Mutating a minibinder against a Nudix hydrolase domain-containing protein

The target is a Nudix hydrolase domain-containing protein from Lactobacillales.

Target sequence: METYHRAFGVYGIIGDEHALVVTKKFGGPYTNRYDLPGGSLADSEPLLAAIRREIQEETGLIPTELTQLGITSFRYPWQFKQWRMNQHLAVFYRVTRTTGQLAEHVANFDGQDSHGASRVPLHTLTEANASPLVLKAKAVLLSGRFDPSDQTYPDWTVLDHLVY

Starting binder sequence: SIAAARARKLGRKFKEYAEGIISTFEFKAGQSGSGEEIERLRKDAIEKIKAQKKLYKKFLKQIIEEGKKQ

Predicted starting complex, target first:
Amino acid sequence: METYHRAFGVYGIIGDEHALVVTKKFGGPYTNRYDLPGGSLADSEPLLAAIRREIQEETGLIPTELTQLGITSFRYPWQFKQWRMNQHLAVFYRVTRTTGQLAEHVANFDGQDSHGASRVPLHTLTEANASPLVLKAKAVLLSGRFDPSDQTYPDWTVLDHLVY
Amino acid sequence: SIAAARARKLGRKFKEYAEGIISTFEFKAGQSGSGEEIERLRKDAIEKIKAQKKLYKKFLKQIIEEGKKQ
Repeated sequence: METYHRAFGVYGIIGDEHALVVTKKFGGPYTNRYDLPGGSLADSEPLLAAIRREIQEETGLIPTELTQLGITSFRYPWQFKQWRMNQHLAVFYRVTRTTGQLAEHVANFDGQDSHGASRVPLHTLTEANASPLVLKAKAVLLSGRFDPSDQTYPDWTVLDHLVY
Repeated sequence: SIAAARARKLGRKFKEYAEGIISTFEFKAGQSGSGEEIERLRKDAIEKIKAQKKLYKKFLKQIIEEGKKQ
């Protein structure tokens, strides 16, 4: 009997038809891919508080105007402990105003790697280098519509290396 | 500080990653009847943890350096 590992979080779409604010994912099924700023709720934390906290922690931006677009899920094979399947439920917020400054141009001696958030051109974001959440956000920015239909991937690759 | 909080979060993320890799190896190894397969799975797990440990150290250094900016 297949049992799904289940995850839930809140995520922010910060960008426009040209570029999207993304983070580099360090763990989980999206390891070494671009992902959206966001994450799990703290104990008893309201959704709006969680998304504001997660965006500030991960990007340095302070969201001042947000609209909840909806919730969807992403389902795919992912071997983790005893689970062979994952279902990620995600609430999406469109962030239309922020203050503060995006986490920065920090050069490093091994290349262009940075843990911080970055603004990345939409056309460079693909299934090969980004999480399904990023791809959903890209579609929202290009179309202006949030499609709440579940997405199922018959295959999923957890990356061993950064794919810049 | 923001830098200290970021560093602690990164440490938890690396620990969770490594524990997940180890737990997955243990599960798969327990289902295998082949010593050769178990050794291959062990080497794969070790290499994944090593690779991610290098990234962890790199990102931690960047967080510390950012925290020193005036």

Every structure and outcome below is a computational prediction, and none has been measured in an experiment.

Variant 1. In the starting design, which is the current lead, Thr24 on the first helix rests against target Gln79 and hydrogen-bonds to the backbone of target Lys81. What happens with lysine in place of Thr24?

Prediction: The variant underperforms in silico, and the lead is unchanged. No reliable bound arrangement emerges, so the new contacts are unknown. A long, positive side chain may be a poor neighbor for the target's own Lys81.

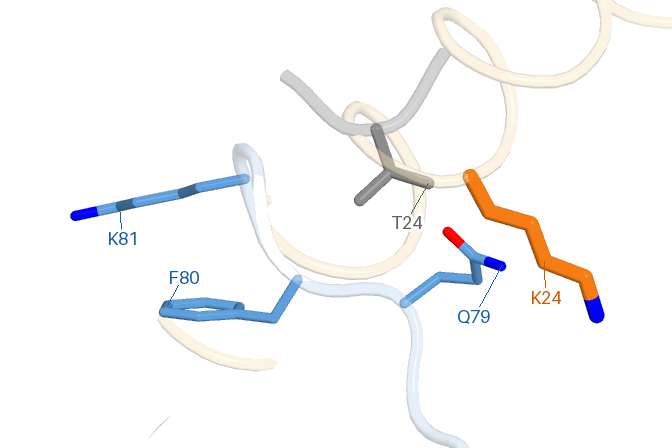
Lysine (orange) in place of binder Thr24 (gray), with target Gln79, Phe80 and Lys81 in blue. Throughout, dashed lines are the polar contacts of just the one model drawn; only those that persist from model to model count as bonds in the text.

Variant 2. Gln62, on the binder's second helix, touches target Ser114 and hydrogen-bonds to the backbones of target Asp113 and His115. How does glutamate in place of Gln62 fare?

Prediction: Modelled binding is about the same, and the mutation is not kept. Glutamate retains the Ser114 contact and the His115 bond but loses the bond to Asp113, probably because it lacks glutamine's hydrogen-bond donor. That bond seems to contribute little.

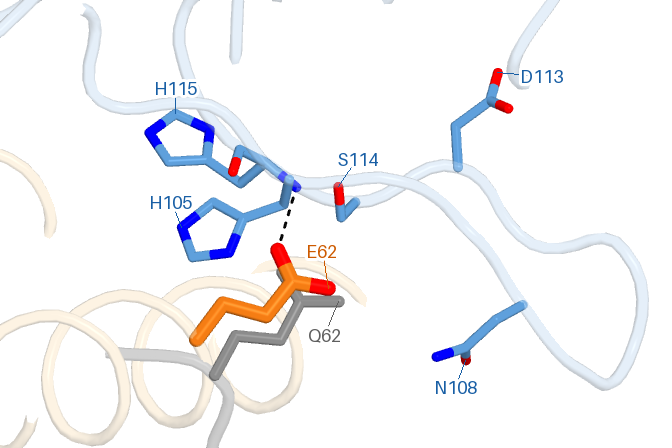
Glutamate in place of binder Gln62, near target His105, Asp113, Ser114 and His115.

Variant 3. Phe27, on the binder's first helix, lies against target Lys81 and Gln82. What is the effect of glutamine in place of Phe27?

Prediction: This variant is predicted to bind more weakly and is set aside. Its placement on the target is uncertain. The flat ring may offer the target's side chains a packing surface that a flexible, polar glutamine cannot.

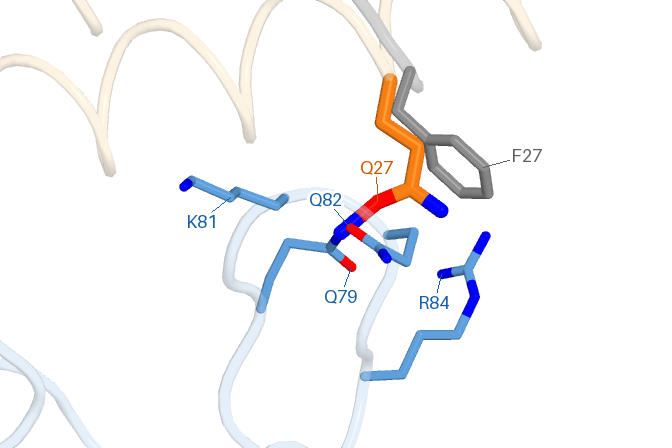
Glutamine in place of binder Phe27, with target Gln79, Lys81, Gln82 and Arg84.

Variant 4. Lys69 sits at the end of the binder's second helix and makes no lasting contact with the target. What does glycine in place of Lys69 do?

Prediction: The variant performs on a par with the current lead in silico, so lysine stays. Glycine makes no consistent contact either. Although glycine tends to loosen helices, that probably matters little so near the end of the chain.

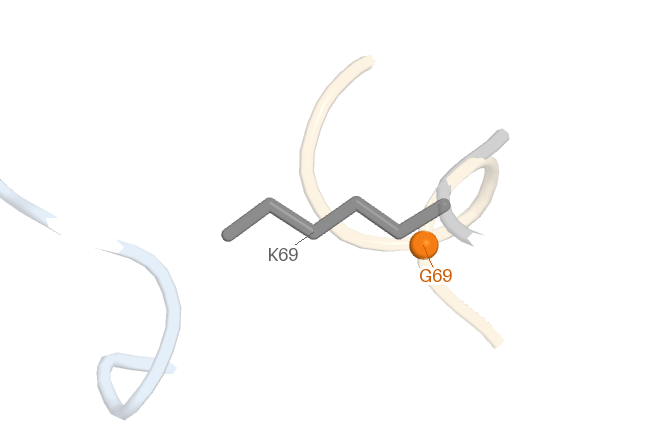
Glycine in place of binder Lys69, with the earlier binder overlaid on the new pose and no target residue near enough to show.

Variant 5. From the binder's second helix, Gln52 leans on target Phe26 and hydrogen-bonds both to that residue's backbone and to target Asn32. How does arginine in place of Gln52 compare?

Prediction: It outperforms the starting design by a wide margin in silico and becomes the current lead. Arginine makes the same kinds of contact with the same partners, so these alone do not explain the gain. Elsewhere, binder Ile2 meets target Gln56, binder Glu16 meets target Phe80, and binder Lys9 bonds to the backbone of target Gly38 while giving up its salt bridge to target Glu57. Binder Ser23 loses its packing against target Lys81, and binder Thr24 its hydrogen bond there. Arginine's long reach and broad guanidinium group may let the whole binder settle more favorably.

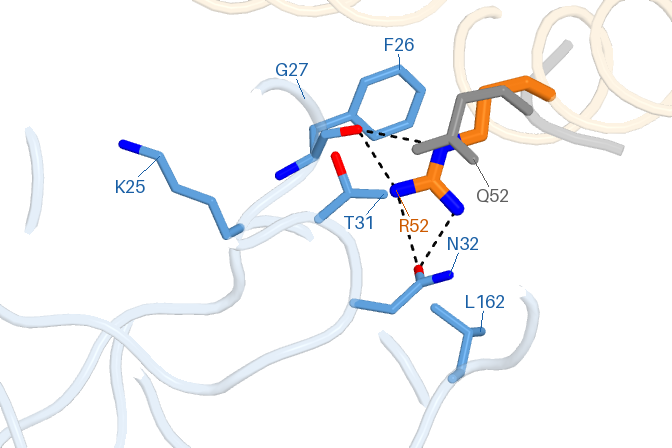
Arginine in place of binder Gln52, among target Phe26, Thr31, Asn32 and Leu162.

Variant 6. Lys13, on the binder's first helix, contacts target Phe26 and Gly27, with its positive charge close to that of target Lys25. What follows from asparagine in place of Lys13?

Prediction: Binding is predicted to be far weaker, and the mutation is dropped. Asparagine removes the like-charge pairing and still touches Phe26, but no longer reaches Gly27. Among other shifts, binder Lys9 loses its bond to target Gly38, and binder Arg12 comes near the equally positive target Arg53. The shorter side chain may cost more in fit than it saves in repulsion.

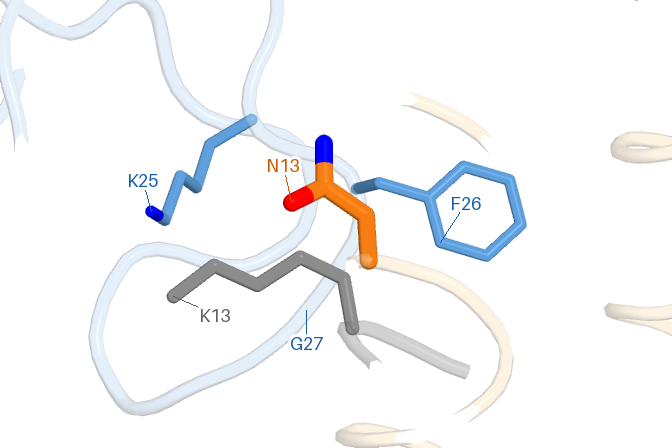
Asparagine in place of binder Lys13, beside target Lys25, Phe26 and Gly27.

Variant 7. Arg6, early in the binder's first helix, lies along target Glu57 and hydrogen-bonds to target His105. How does the design respond to glutamate in place of Arg6?

Prediction: It underperforms severely in silico, so arginine is retained. The complex cannot be modelled with confidence. Reversing the charge would put an acid beside target Glu57, making repulsion a plausible contributor, along with the loss of arginine's reach.

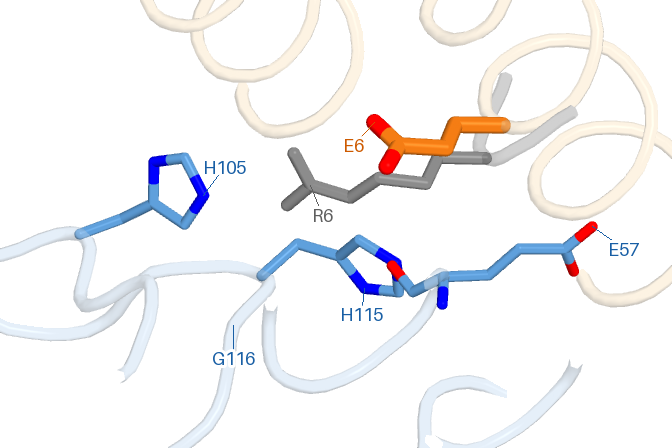
Glutamate in place of binder Arg6, overlaid on the earlier pose with target Glu57, His105 and His115.

Variant 8. Phe59, on the binder's second helix, nestles among the target loop residues Phe26, Asp113, Ser114 and His115. What comes of tryptophan in place of Phe59?

Prediction: The variant is expected to bind much more weakly and is not carried forward. It finds no well-defined position on the target. Both residues are aromatic, which suggests a problem of size or shape: the space between these loops may not admit a double ring.

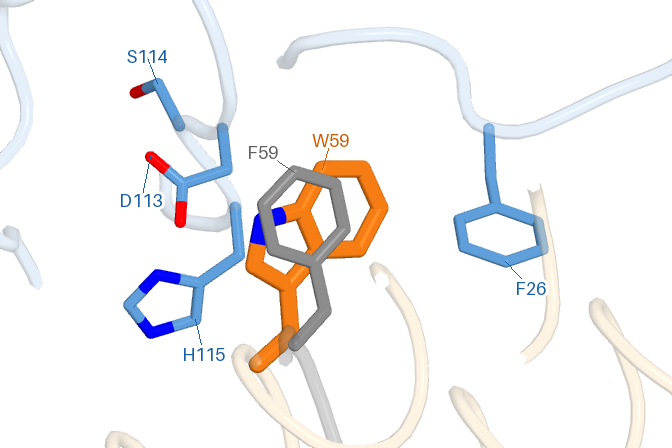
Tryptophan in place of binder Phe59, with target Phe26, Asp113, Ser114 and His115.

Variant 9. One turn earlier on that helix, binder Leu55 also presses against target Phe26. What is the result of alanine in place of Leu55?

Prediction: Alanine underperforms leucine heavily in silico, and the current lead stands. No dependable binding mode appears. A methyl group probably falls short of the target's ring, leaving a gap in the hydrophobic packing around it.

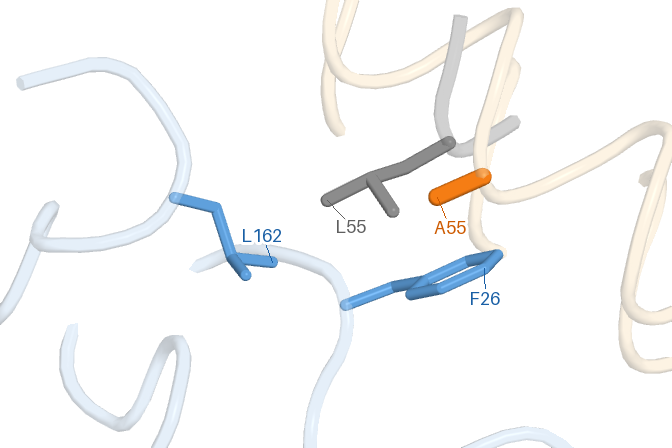
Alanine in place of binder Leu55, next to target Phe26 and Leu162.

Variant 10. Ser23, on the binder's first helix, touches target Gln79 and Phe80 and hydrogen-bonds to the backbone of target Lys81. How does tyrosine in place of Ser23 perform?

Prediction: Much weaker binding is predicted, and serine stays. The variant's docking is too uncertain to assign contacts. Tyrosine also has a hydroxyl, but carries it beyond a bulky ring, which would likely crowd the loop and overshoot the backbone.

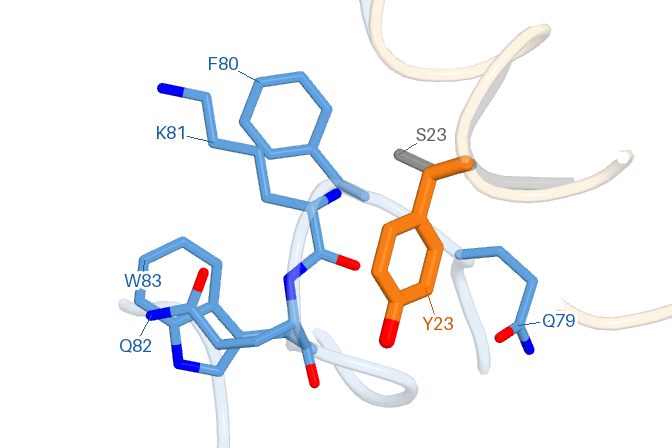
Tyrosine in place of binder Ser23, superimposed on the earlier pose beside target Gln79, Phe80 and Lys81.

Variant 11. Binder Arg52 rests on target Phe26, with hydrogen bonds to its backbone and to target Asn32. What happens with lysine in place of Arg52?

Prediction: The variant greatly underperforms the current lead in silico and is discarded. It yields no trustworthy complex. Positive charge alone appears insufficient here, perhaps because lysine's amine cannot span the partners that a flat, branched guanidinium group can.

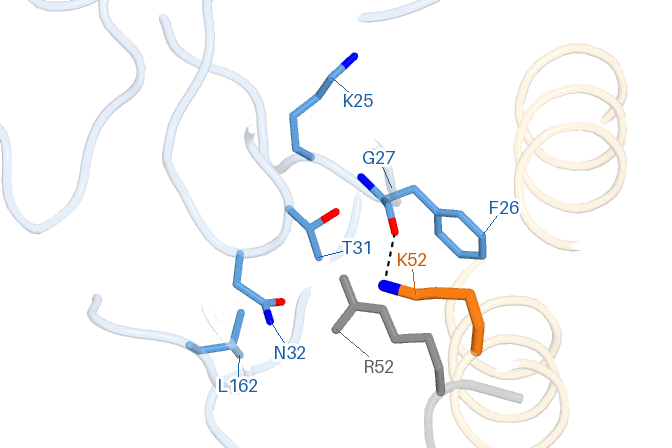
Lysine in place of binder Arg52, near target Phe26, Thr31 and Asn32.

Variant 12. Binder Arg6 contacts target Glu57 and forms a hydrogen bond with target His105. What about histidine in place of Arg6?

Prediction: It is predicted to bind far more weakly, leaving the current lead as it is. The bound geometry is unresolved. Since mostly neutral histidine fares poorly, as glutamate does, repulsion is unlikely to be the whole story at this position. Arginine's length, its positive charge or both probably matter.

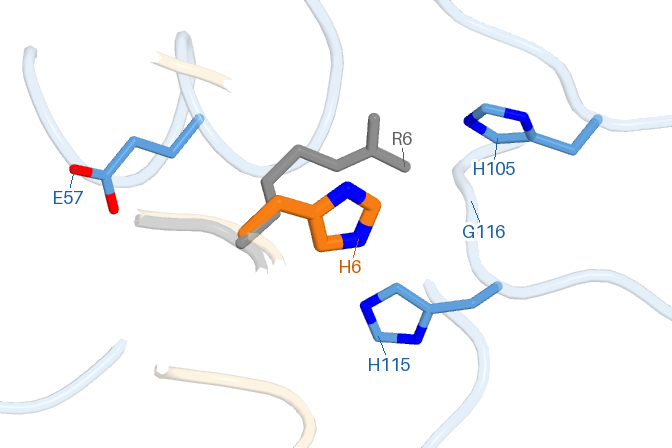
Histidine in place of binder Arg6, laid over the earlier pose with target Glu57, His105 and His115.

Variant 13. Ala5, on the binder's first helix, sits against Glu57 in a target helix. What is the effect of tyrosine in place of Ala5?

Prediction: In silico the variant underperforms by a large margin, and alanine is kept. The binder cannot be placed reliably. Where helices approach closely enough for a methyl group to make contact, a large ring may force them apart.

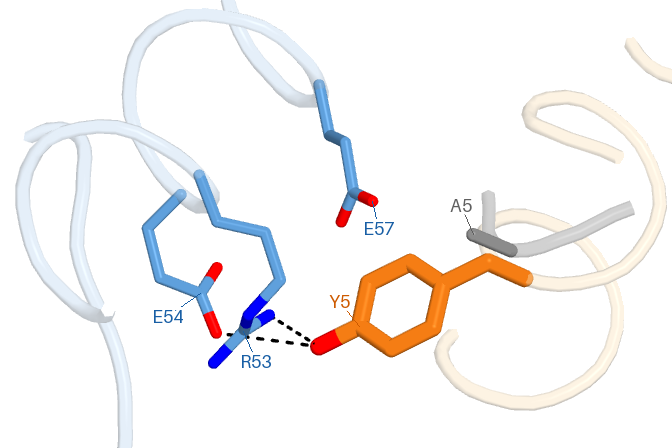
Tyrosine in place of binder Ala5, facing target Arg53, Glu54 and Glu57.

Variant 14. Glu19, on the binder's first helix, lies against target Phe80 and Lys81. How does arginine in place of Glu19 fare?

Prediction: Computed binding is much weaker, so the mutation is left behind. No convincing bound structure results. Although the glutamate shows no salt bridge, its negative charge may suit the surroundings of target Lys81, where arginine would bring like charges together.

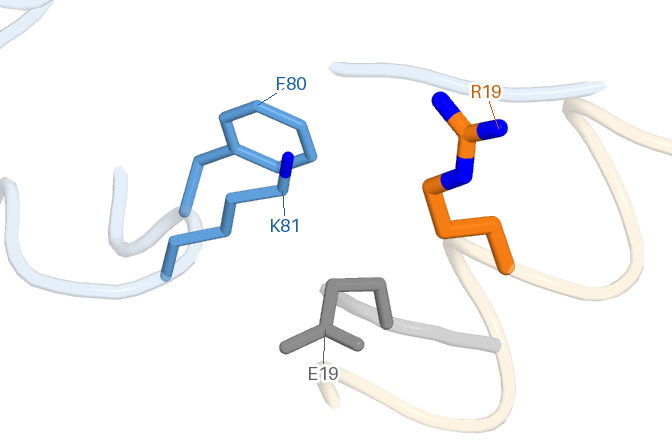
Arginine in place of binder Glu19, alongside target Phe80 and Lys81.

Variant 15. Gly20, within the binder's first helix, only grazes target Gln79 and Phe80. What does histidine in place of Gly20 do?

Prediction: The variant is predicted to bind far more tightly and becomes the current lead, carrying both His20 and Arg52. Histidine fits against target Trp78, Gln79 and Val158, and hydrogen-bonds to Trp78 and the Gln79 backbone. Binder Gln62 also gains a bond to the backbone of target His115. The ring apparently fills vacant space while supplying polar partners, and replacing glycine may steady the helix as well.

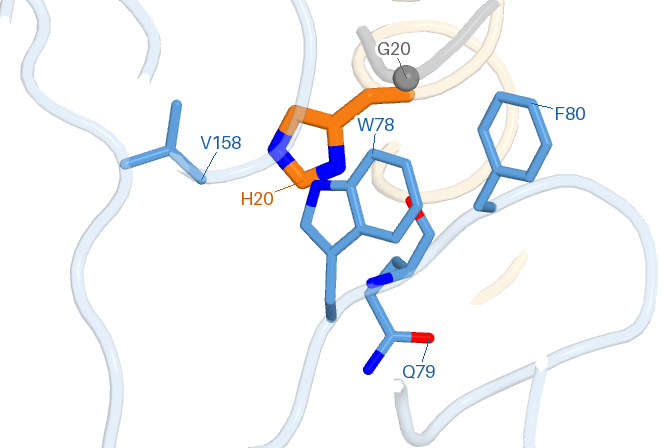
Histidine in place of binder Gly20, with target Trp78, Gln79, Phe80 and Val158.

Variant 16. With His20 present, binder Arg52 still touches target Phe26 and bonds to its backbone and to target Asn32. What follows from glutamine in place of Arg52, restoring the starting residue?

Prediction: The reversion underperforms sharply in silico, so Arg52 remains. Glutamine keeps the Phe26 packing and backbone bond, but here lacks the bond to Asn32. Binder Ala5 leaves target Glu57, while binder Glu16 and Tyr17 pick up target Gly28 and Val158, respectively. Glutamine does bond to Asn32 in the starting design, so arginine's advantage may lie more in how it seats the binder than in that bond alone.

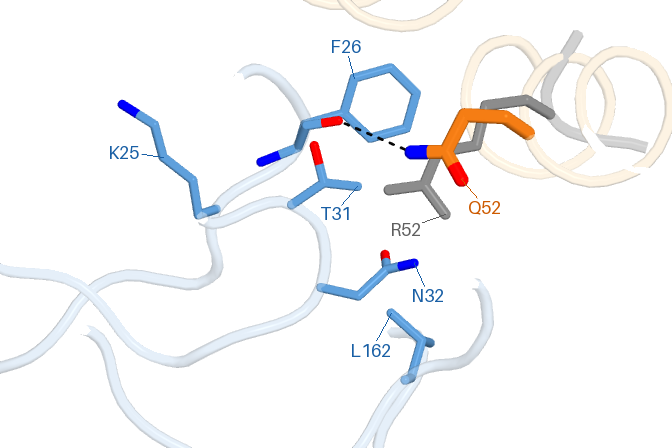
Glutamine in place of binder Arg52, beside target Phe26, Thr31 and Asn32.

Variant 17. In the current lead, the methyl group of binder Ala5 meets target Glu57. How does histidine in place of Ala5 compare?

Prediction: It is predicted to bind more weakly and is not adopted. Histidine still touches Glu57 and adds no new partner, so the contacts offer no clear explanation. Taken with the tyrosine result, this suggests that the position prefers a small side chain, or benefits from alanine's strong tendency to form a helix.

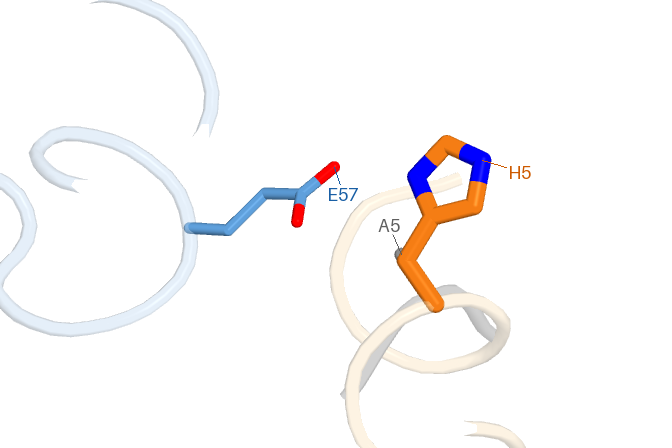
Histidine in place of binder Ala5, next to target Glu57.

Variant 18. Binder Lys13 now lies against target Lys25, Phe26 and Gly27, still close to the positive charge of Lys25. What is the result of glutamate in place of Lys13?

Prediction: The variant outperforms the current lead in silico and replaces it. Glutamate keeps that packing, forms a salt bridge with target Lys25 and hydrogen-bonds to the backbone of target Phe26. Binder Lys9 and Leu10 gain packing against target Glu58 and His115, respectively. In exchange, binder Ile2 leaves target Gln56, and binder Lys48 and Lys58 lose their salt bridges to target Asp160 and Asp113. The likely advantage is that glutamate turns repulsion into attraction while, unlike asparagine, remaining long enough to cover the loop.

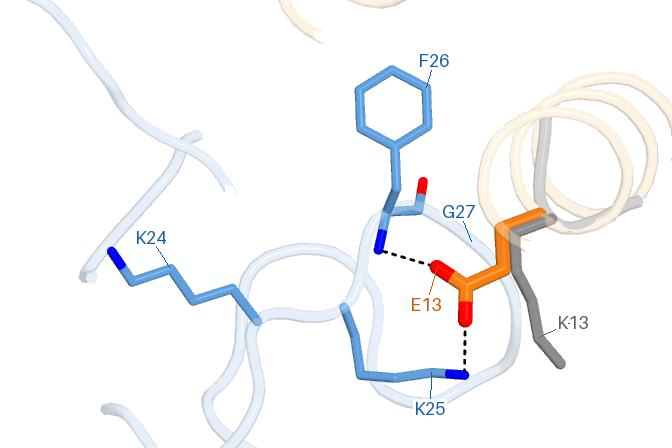
Glutamate in place of binder Lys13, with target Lys24, Lys25, Phe26 and Gly27.

The best design overall is variant 18, which is predicted to bind far more tightly than the start and has a confidently modelled interface. It combines glutamate in place of Lys13, histidine in place of Gly20 and arginine in place of Gln52.

Final binder sequence: SIAAARARKLGREFKEYAEHIISTFEFKAGQSGSGEEIERLRKDAIEKIKARKKLYKKFLKQIIEEGKKQ

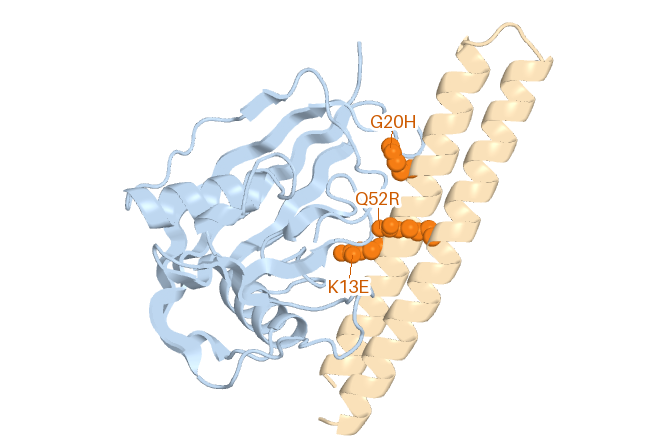
The whole final complex, with the target in pale blue, the binder in pale orange and the side chains that differ from the start as orange spheres.

The predictions favor a binder that surrounds target Phe26 with hydrophobic side chains from both helices, here Leu10, Phe14, Leu55, Tyr56 and Phe59. Size appears critical, since both alanine at 55 and tryptophan at 59 are strongly disfavored. The same target loop also rewards polar partners: arginine at binder position 52 for the Phe26 backbone and nearby Asn32, and glutamate at 13 for that backbone and the charge of target Lys25.

Along the target loop from Trp78 to Lys81, the predictions favor histidine at binder position 20 to fill space and make hydrogen bonds, supported by glutamate at 19, a small serine at 23 and an aromatic ring at 27. Facing the target's acidic helix, they favor a small residue at binder position 5, while binder Lys9 pairs with target Glu54 and Glu58. Arginine is also preferred at binder position 6, although it is not among the final design's modelled contacts.

The mutations to avoid, by these predictions, are bulky rings at binder positions 5 and 23, positive charges at 19 and 24 near target Lys81, asparagine at 13, glutamine at 27, and lysine or glutamine at 52. The mutations tried at 62 and 69 make little computed difference.